Engineer: Which surface does this minibinder cover on its target, a nucleic acid-binding protein from an unclassified Streptomyces?

Target: MAATYDFPSDLLAGQEELHQVRAELLALLKRLPWSVEPLDGFSDTGGWRKVERPASPGWTSDEQAEVEKLRQRERELAVFVSGHRFWSEVAPPETVDARMRLKHAHEAPGPDPA

Starting binder: MEELSLEDLLWLLFDYLVDRIEEALARGGPDFDDEVLKELFRRVYREFSGDGDDDSEDYRRFWEFFRSKFRRWARRR

Backbone model:
């Protein structure tokens, strides 16, 4: 007895693109240095706190622009999805379940927790 | 960047928080405890609200609601 929602096609398409943009952004960030600016490495193991900062060559202007383009697209899609008028048609107690359902519409339900 | 209405901001924060948490877990990060979740929530809320009012009833209600939904994932580790 699973709740289902009849999401409008534009909302489904927006969520799908948002998911793809987020996957692309994550893949790009994994390939980039941890900091945008070039920074020397640093390791402080002499105190009570453990601080480790590897050197970073920073990001090129093209990399920064690509990441910013994806972040801007992500924000525009997230605003469109989160502010869609469909949500005003969902009963308030169900709104969060509906939004989570949309967010994972392309995935199988997760397994039981271990 | 223009400010969103409070309701729009809460749902936008919800979407971003879930995504960022799932992203961190996919990278092999540790389980999130309440302090990590609260810190992440504060940072995302301040970034989009512009006014970081973490004492409001809406802030507290949204945090409680988000935390209950996140519980399913936390039990998975």
């Amino acid at each position: 007895m699973a709740a289902t929602y009849d999401f409008p096609s534009d909302l489904l398409a927006g969520q799908e693109e948002l998911h793809q943009v987020r996957a692309e952004l994550l893949a790009l960030l994994k390939r980039l240095p941890w900091s945008v600016e070039p920074l020397d490495g640093f390791s402080d193991t002499g105190g009570w706190r453990k601080v480790e900062r590897p050197a970073s060559p920073g990001w090129t202007s093209d990399e920064q622009a690509e990441v910013e383009k994806l972040r801007q697209r992500e924000r525009e899609l997230a605003v469109f999805v989160s502010g869609h008028r469909f949500w005003s048609e969902v009963a308030p107690p169900e709104t969060v379940d509906a939004r989570m359902r949309l967010k994972h519409a392309h995935e199988a339900p997760g397994p039981d927790p271990a | 960047m223009e400010e969103l209405s409070l309701e729009d901001l809460l749902w936008l924060l919800f979407d971003y928080l879930v995504d960022r948490i799932e992203e961190a877990l996919a990278r092999g990060g540790p389980d999130f405890d309440d302090e990590v979740l609260k810190e992440l929530f504060r940072r995302v809320y301040r970034e989009f609200s512009g006014d970081g009012d973490d004492d409001s009833e809406d802030y507290r209600r949204f945090w409680e609601f988000f935390r209950s939904k996140f519980r399913r994932w936390a039990r998975r580790r």

Analyst: A largely helical face, where nonpolar patches lie among charged, mostly basic side chains. The binder meets it mainly through its first helix. All structures and binding effects here come from computation, not experiment.

Engineer: In the model, does changing the binder by Asp8Glu/Leu12Met/Arg27Tyr tighten or loosen the complex?

Analyst: It loosens the modelled complex. Binder Leu12 starts against target Ala78 and Val79, while the other two only graze the surface. Methionine may fit that patch less well, but no reliable pose emerges to check.

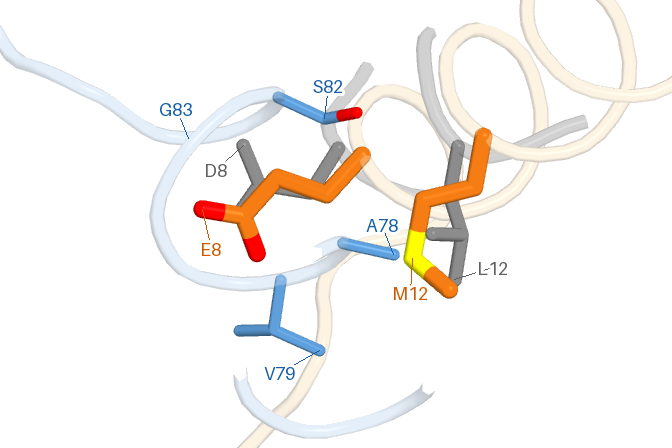
Leu12Met and Asp8Glu by target Ala78, Val79 and Gly83, with old side chains gray, new ones orange and target residues blue. Each close-up shows one of several predicted models, with close polar atoms joined by dashes; the text follows the consensus of the predictions, so the two can differ.

Engineer: Should I expect Trp11Phe/Leu12Tyr/Asp19Gln to boost binding?

Analyst: No, expect a decline, with the binder's placement uncertain. Phenylalanine offers less surface than tryptophan to target Thr95, Val96 and Arg99, tyrosine may crowd the leucine's site, and glutamine cannot keep the salt bridge to target Arg22.

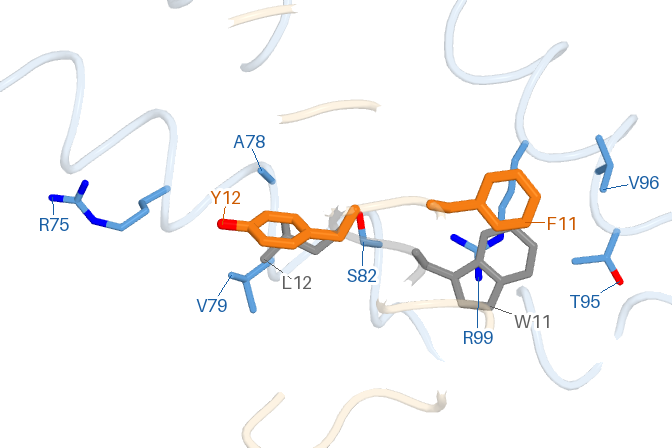
Leu12Tyr and Trp11Phe by target Ala78, Val79, Val96 and Arg99.

Engineer: With Met1Glu/Asp15Glu, would the complex be more or less stable?

Analyst: Less stable, by prediction, and without a dependable pose. Binder Met1 rests on target Arg75, and binder Asp15 bridges target Arg22 and Lys103. Glutamate keeps the aspartate's charge, so its extra length may matter.

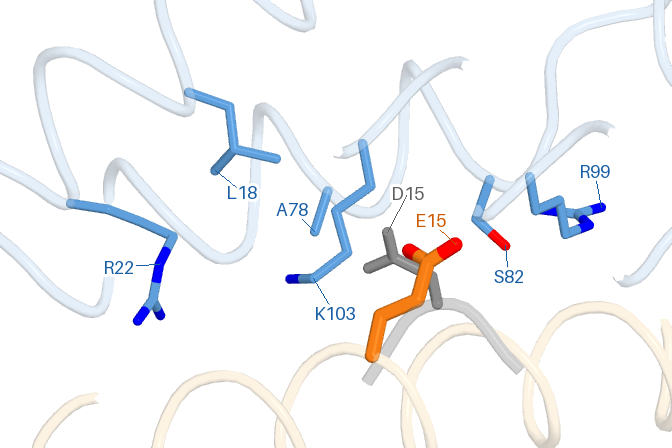
Asp15Glu by target Arg22 and Lys103.

Engineer: Hypothetically, would Val18Arg/Glu22Leu/Phe48Gln make binding worse or better?

Analyst: Far worse in the model, which cannot place this variant reliably. Arginine may be repelled where valine meets target Met100 and Lys103. Leucine cannot hydrogen-bond to target His104, and glutamine removes a second-helix ring from target Arg75.

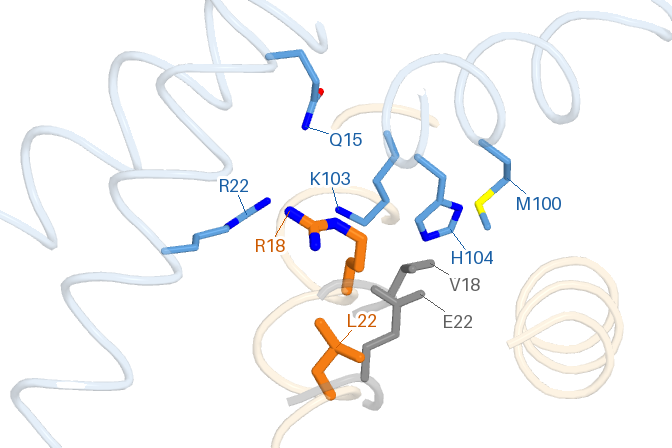
Val18Arg and Glu22Leu, overlaid on the earlier pose, by target Met100, Lys103 and His104.

Engineer: Does Asp8Asn/Asp15Asn/Arg20Asn/Arg72His tighten or loosen the complex?

Analyst: It loosens the predicted complex greatly, leaving no clear pose. Neutral asparagines cannot reproduce the salt bridges from binder Asp15 to target Arg22 and Lys103, or from binder Arg20 to target Glu74, which is a plausible cause.

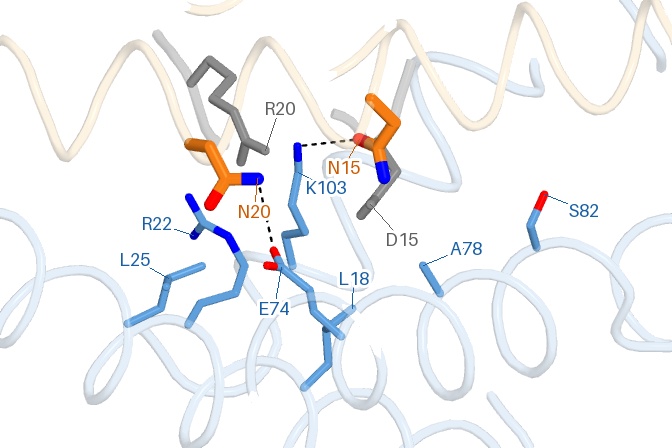
Asp15Asn and Arg20Asn by target Arg22, Glu74 and Lys103.

Engineer: Should I expect a boost from Met1Ser/Arg43Lys/Glu64Asp?

Analyst: Yes, a boost is predicted, and this becomes the current lead. Serine gives up methionine's contact with target Arg75, and the other positions, in the second and third helices, make no lasting contact. The interface doesn't explain the gain.

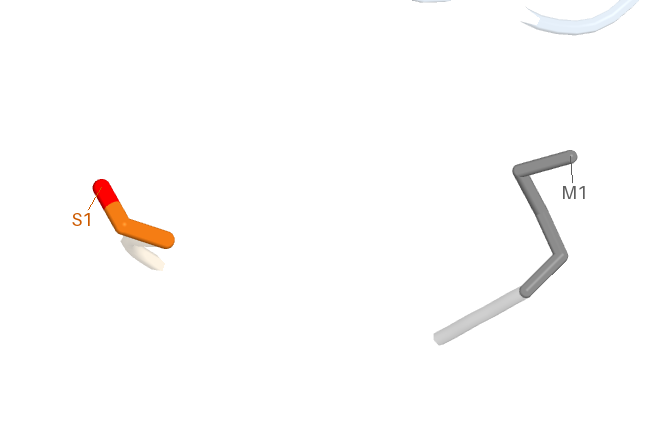
Met1Ser, with the old binder overlaid on the new pose.

Engineer: Would adding Phe14Tyr/Asp19Glu make the complex more or less stable?

Analyst: More stable in the model, so both carry forward. Tyrosine eases off target Met100, while glutamate still lies against target Arg22, without aspartate's salt bridge or its unfavorable closeness to target Glu74. The pose shifts and binder Asp8 gains a salt bridge to target Arg99, so the benefit may be indirect.

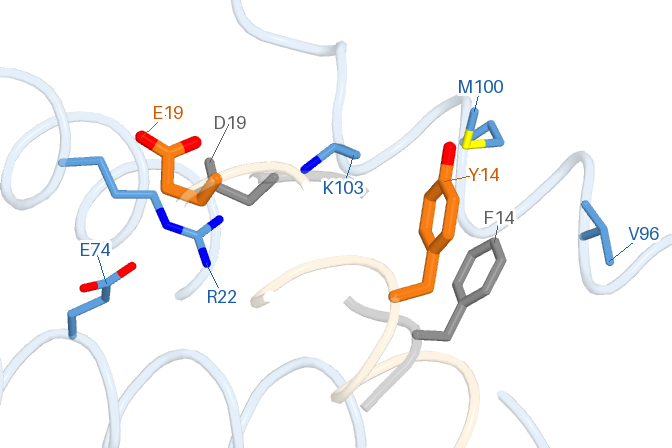
Asp19Glu and Phe14Tyr by target Arg22, Glu74 and Met100.

Engineer: Would Glu19Tyr/Glu23Ile/Arg77Glu bind worse or better than the current lead?

Analyst: Far worse, by prediction, with no trustworthy pose. Isoleucine cannot keep binder Glu23's salt bridge to target Arg71, and tyrosine may be too bulky beside target Arg22. The binder's terminal Arg77 has no steady contact to lose.

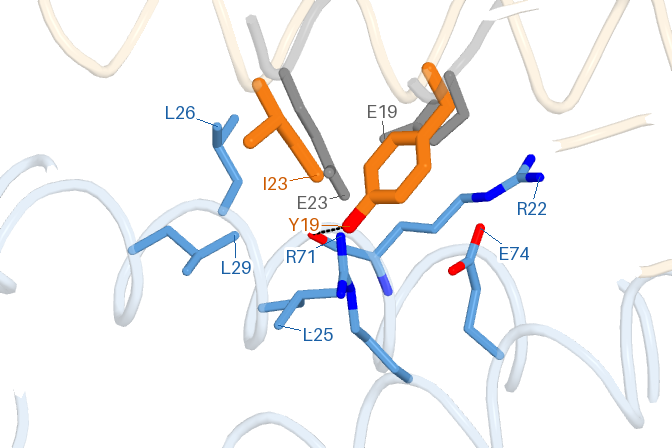
Glu19Tyr and Glu23Ile by target Arg22, Leu26 and Arg71.

Engineer: Does Arg20Ile/Glu23Gln/Arg27Gln/Glu47Arg tighten or loosen things?

Analyst: It loosens the modelled complex. The pose shifts, salt bridges to target Glu74, Arg71, Arg75 and Arg99 disappear, and binder position 27 leaves target Leu29. The new Arg47 also sits near target Arg71, so poorer charge matching probably contributes.

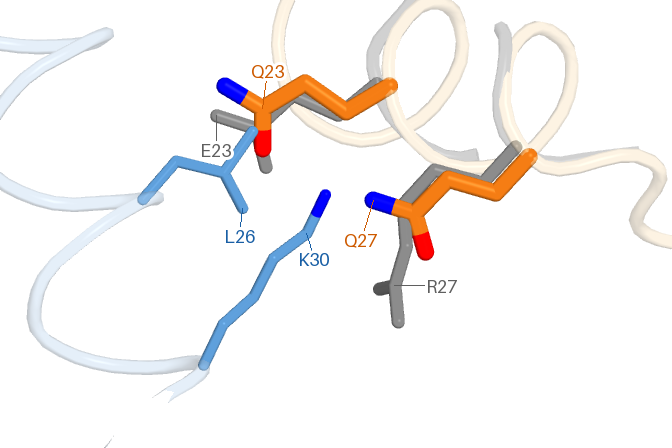
Arg27Gln and Glu23Gln by target Leu26 and Lys30, with the old binder overlaid on the new pose.

Engineer: Is Asp15Asn/Glu23Phe/Glu47Ala likely to boost binding?

Analyst: No, expect a steep decline. The new geometry is uncertain, but each substitution removes an acid that pairs with the target's basic residues: Arg22 and Lys103 for the first, Arg71 for the second, Arg75 for the third.

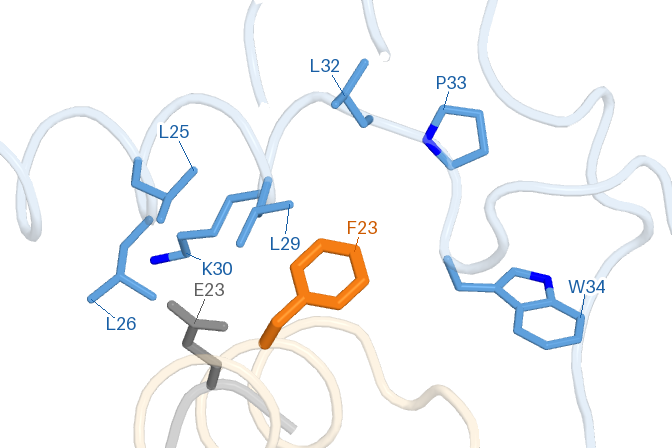
Glu23Phe by target Leu25, Leu26 and Leu29.

Engineer: Would Tyr14Ser/Tyr16Gln/Arg20Asp leave the complex more or less stable?

Analyst: Much less stable, the model suggests, with no settled pose. Binder Tyr14 only brushes target Met100, but binder Tyr16 lies against target Glu74 and Arg75. Losing that ring may hurt, as may facing Glu74 with an acid instead of arginine.

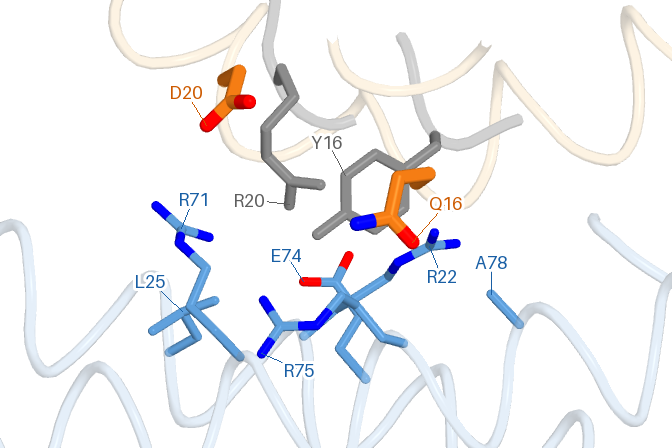
Tyr16Gln and Arg20Asp, overlaid on the earlier pose, by target Arg71, Glu74 and Arg75.

Engineer: Hypothetically, is Asp8Trp/Asp15Glu/Glu19Asp/Arg20Trp worse or better?

Analyst: Predicted binding is far worse, and the placement unresolved. Bulky tryptophans replace the salt-bridge partners of target Arg99 and Glu74, while both acids near target Arg22 change length. Any of these could contribute.

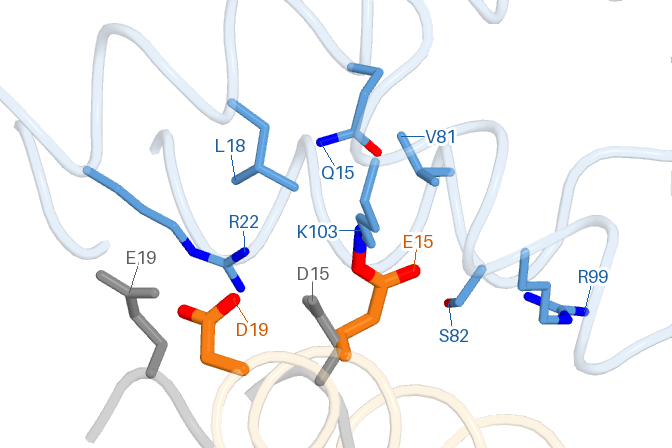
Asp15Glu and Glu19Asp by target Arg22 and Lys103.

Engineer: Does Glu19Ile/Glu23Asp/Gly28Pro tighten or loosen the complex?

Analyst: It loosens the computed complex sharply, leaving no convincing pose. Aspartate may fall short of target Arg71, and branched isoleucine may sit poorly against target Arg22. Proline could disrupt the loop glycine's backbone hydrogen bond to target Arg53.

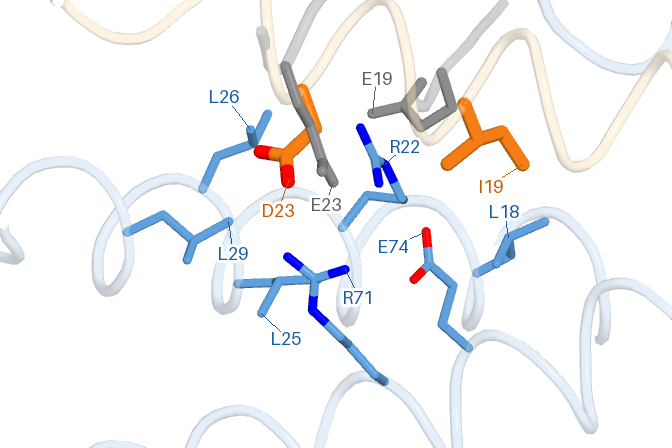
Glu23Asp and Glu19Ile by target Arg22, Leu26 and Arg71.

Engineer: Should I expect Leu4Met/Asp8Gly/Glu19Ala to boost binding?

Analyst: No, expect little change, so the current lead stays. Methionine sits more snugly on target Val79 and Gly83, glycine forfeits the salt bridge to target Arg99, and alanine still meets target Arg22. Gains and losses may cancel.

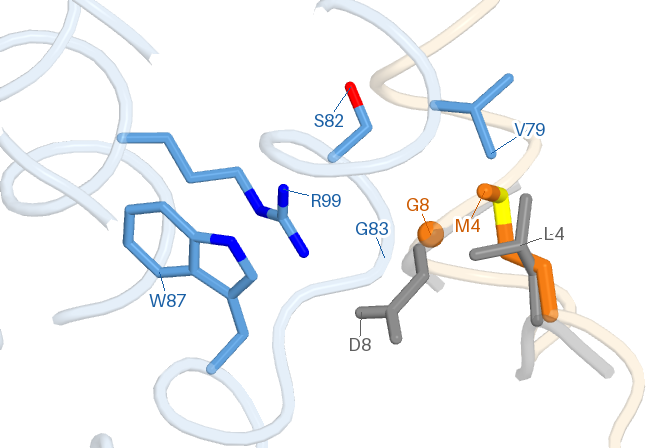
Asp8Gly and Leu4Met by target Val79, Gly83 and Arg99.

Engineer: With Asp8Asn/Glu19Ala/Ser49Val/Trp63Leu, is the complex more or less stable?

Analyst: More stable, by prediction, making this the current lead. Asparagine stays against target Ser82 and Gly83 and trades the salt bridge to target Arg99 for a hydrogen bond. Alanine keeps contact with target Arg22, suggesting that no charge is needed there. Binder positions 49 and 63 lie off the interface, and no single substitution can take the credit.

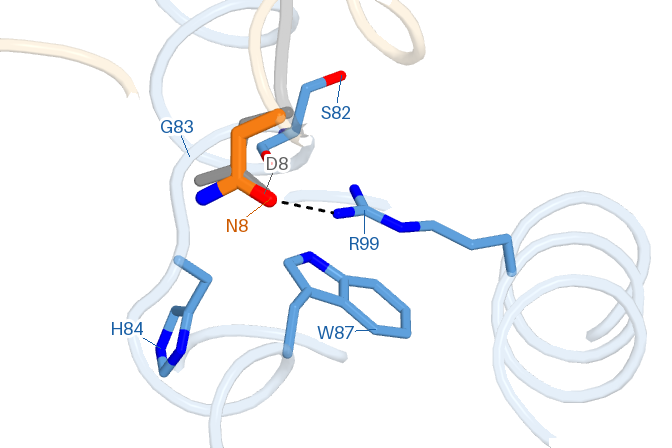
Asp8Asn by target Ser82, Gly83 and Arg99.

Engineer: Would Leu12Ala/Ala19Ile/Arg27Ile/Arg76Lys make binding worse or better?

Analyst: Far worse in the model, with the pose in doubt. Alanine probably cannot cover target Ala78, Val79 and Ser82 as leucine does, and the isoleucines may fit poorly against target Arg22 and Leu29. Binder Arg76 has only glancing contacts.

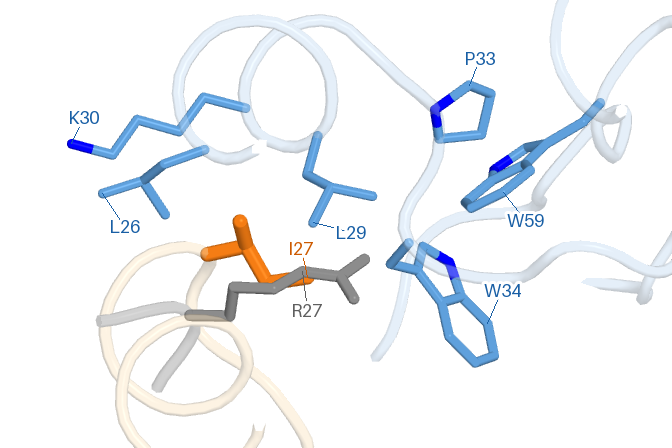
Arg27Ile by target Leu26, Leu29 and Lys30.

Engineer: Does Leu9Val/Leu17Ala/Ala26Gly tighten or loosen the complex?

Analyst: It tightens the modelled complex and becomes the current lead. Binder positions 9 and 17 make no steady target contact, and glycine merely skims target Leu26, where alanine rests against it. These contacts leave the improvement unexplained.

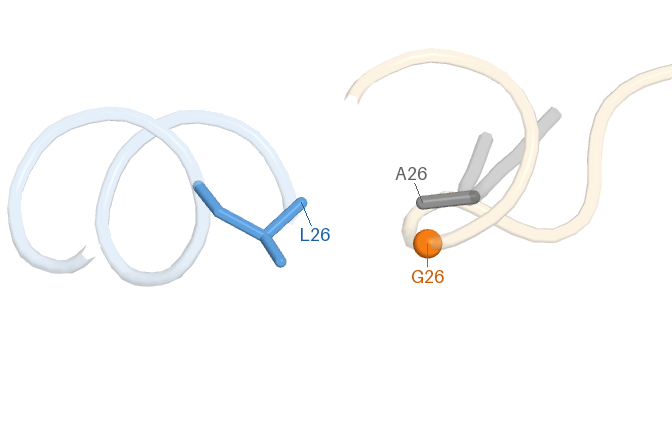
Ala26Gly by target Leu26.

Engineer: Should I expect a boost from Glu3Asn/Ala24Leu/Arg46Ala?

Analyst: No, expect essentially no change, and the current lead stands. None of these positions engages the target before or after, which fits the outcome.

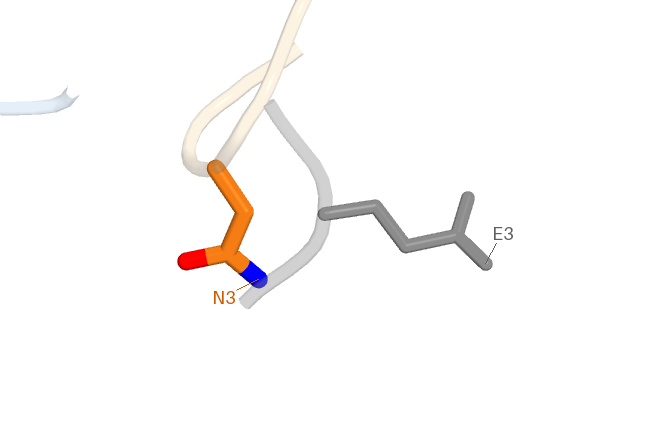
Glu3Asn, with the old binder overlaid on the new pose.

Engineer: Which design is best overall?

Analyst: The one carrying Met1Ser/Asp8Asn/Leu9Val/Phe14Tyr/Leu17Ala/Asp19Ala/Ala26Gly/Arg43Lys/Ser49Val/Trp63Leu/Glu64Asp. Its interface is confidently modelled, and its predicted binding is far better than the starting binder's.

Its sequence: SEELSLENVLWLLYDYAVARIEEALGRGGPDFDDEVLKELFRKVYREFVGDGDDDSEDYRRFLDFFRSKFRRWARRR

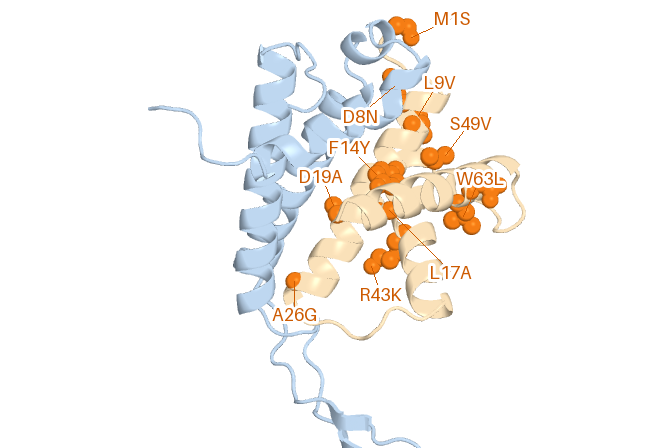
The whole final complex, with the target pale blue, the binder pale orange and side chains differing from the start as orange spheres.

Engineer: What does this target want from a binder?

Analyst: The predictions favor substantial nonpolar or aromatic side chains along the first helix: Trp11 on target Val96, Arg99 and Met100, Leu12 on target Ala78 and Val79, and Tyr16 on target Glu74 and Arg75, supported by the second helix's Phe48. Around these they favor matched charges, with binder Asp15 facing target Arg22 and Lys103, Glu23 facing target Arg71, Glu47 facing target Arg75, and Arg20 facing target Glu74. Binder position 8 accepts neutral asparagine, and alanine suffices at 19.

They argue against removing those charge pairs, changing the length of binder Asp15 or Glu23, replacing binder Leu12, or putting isoleucine or tyrosine at 19. Each warning is an inference, because those substitutions always come with others.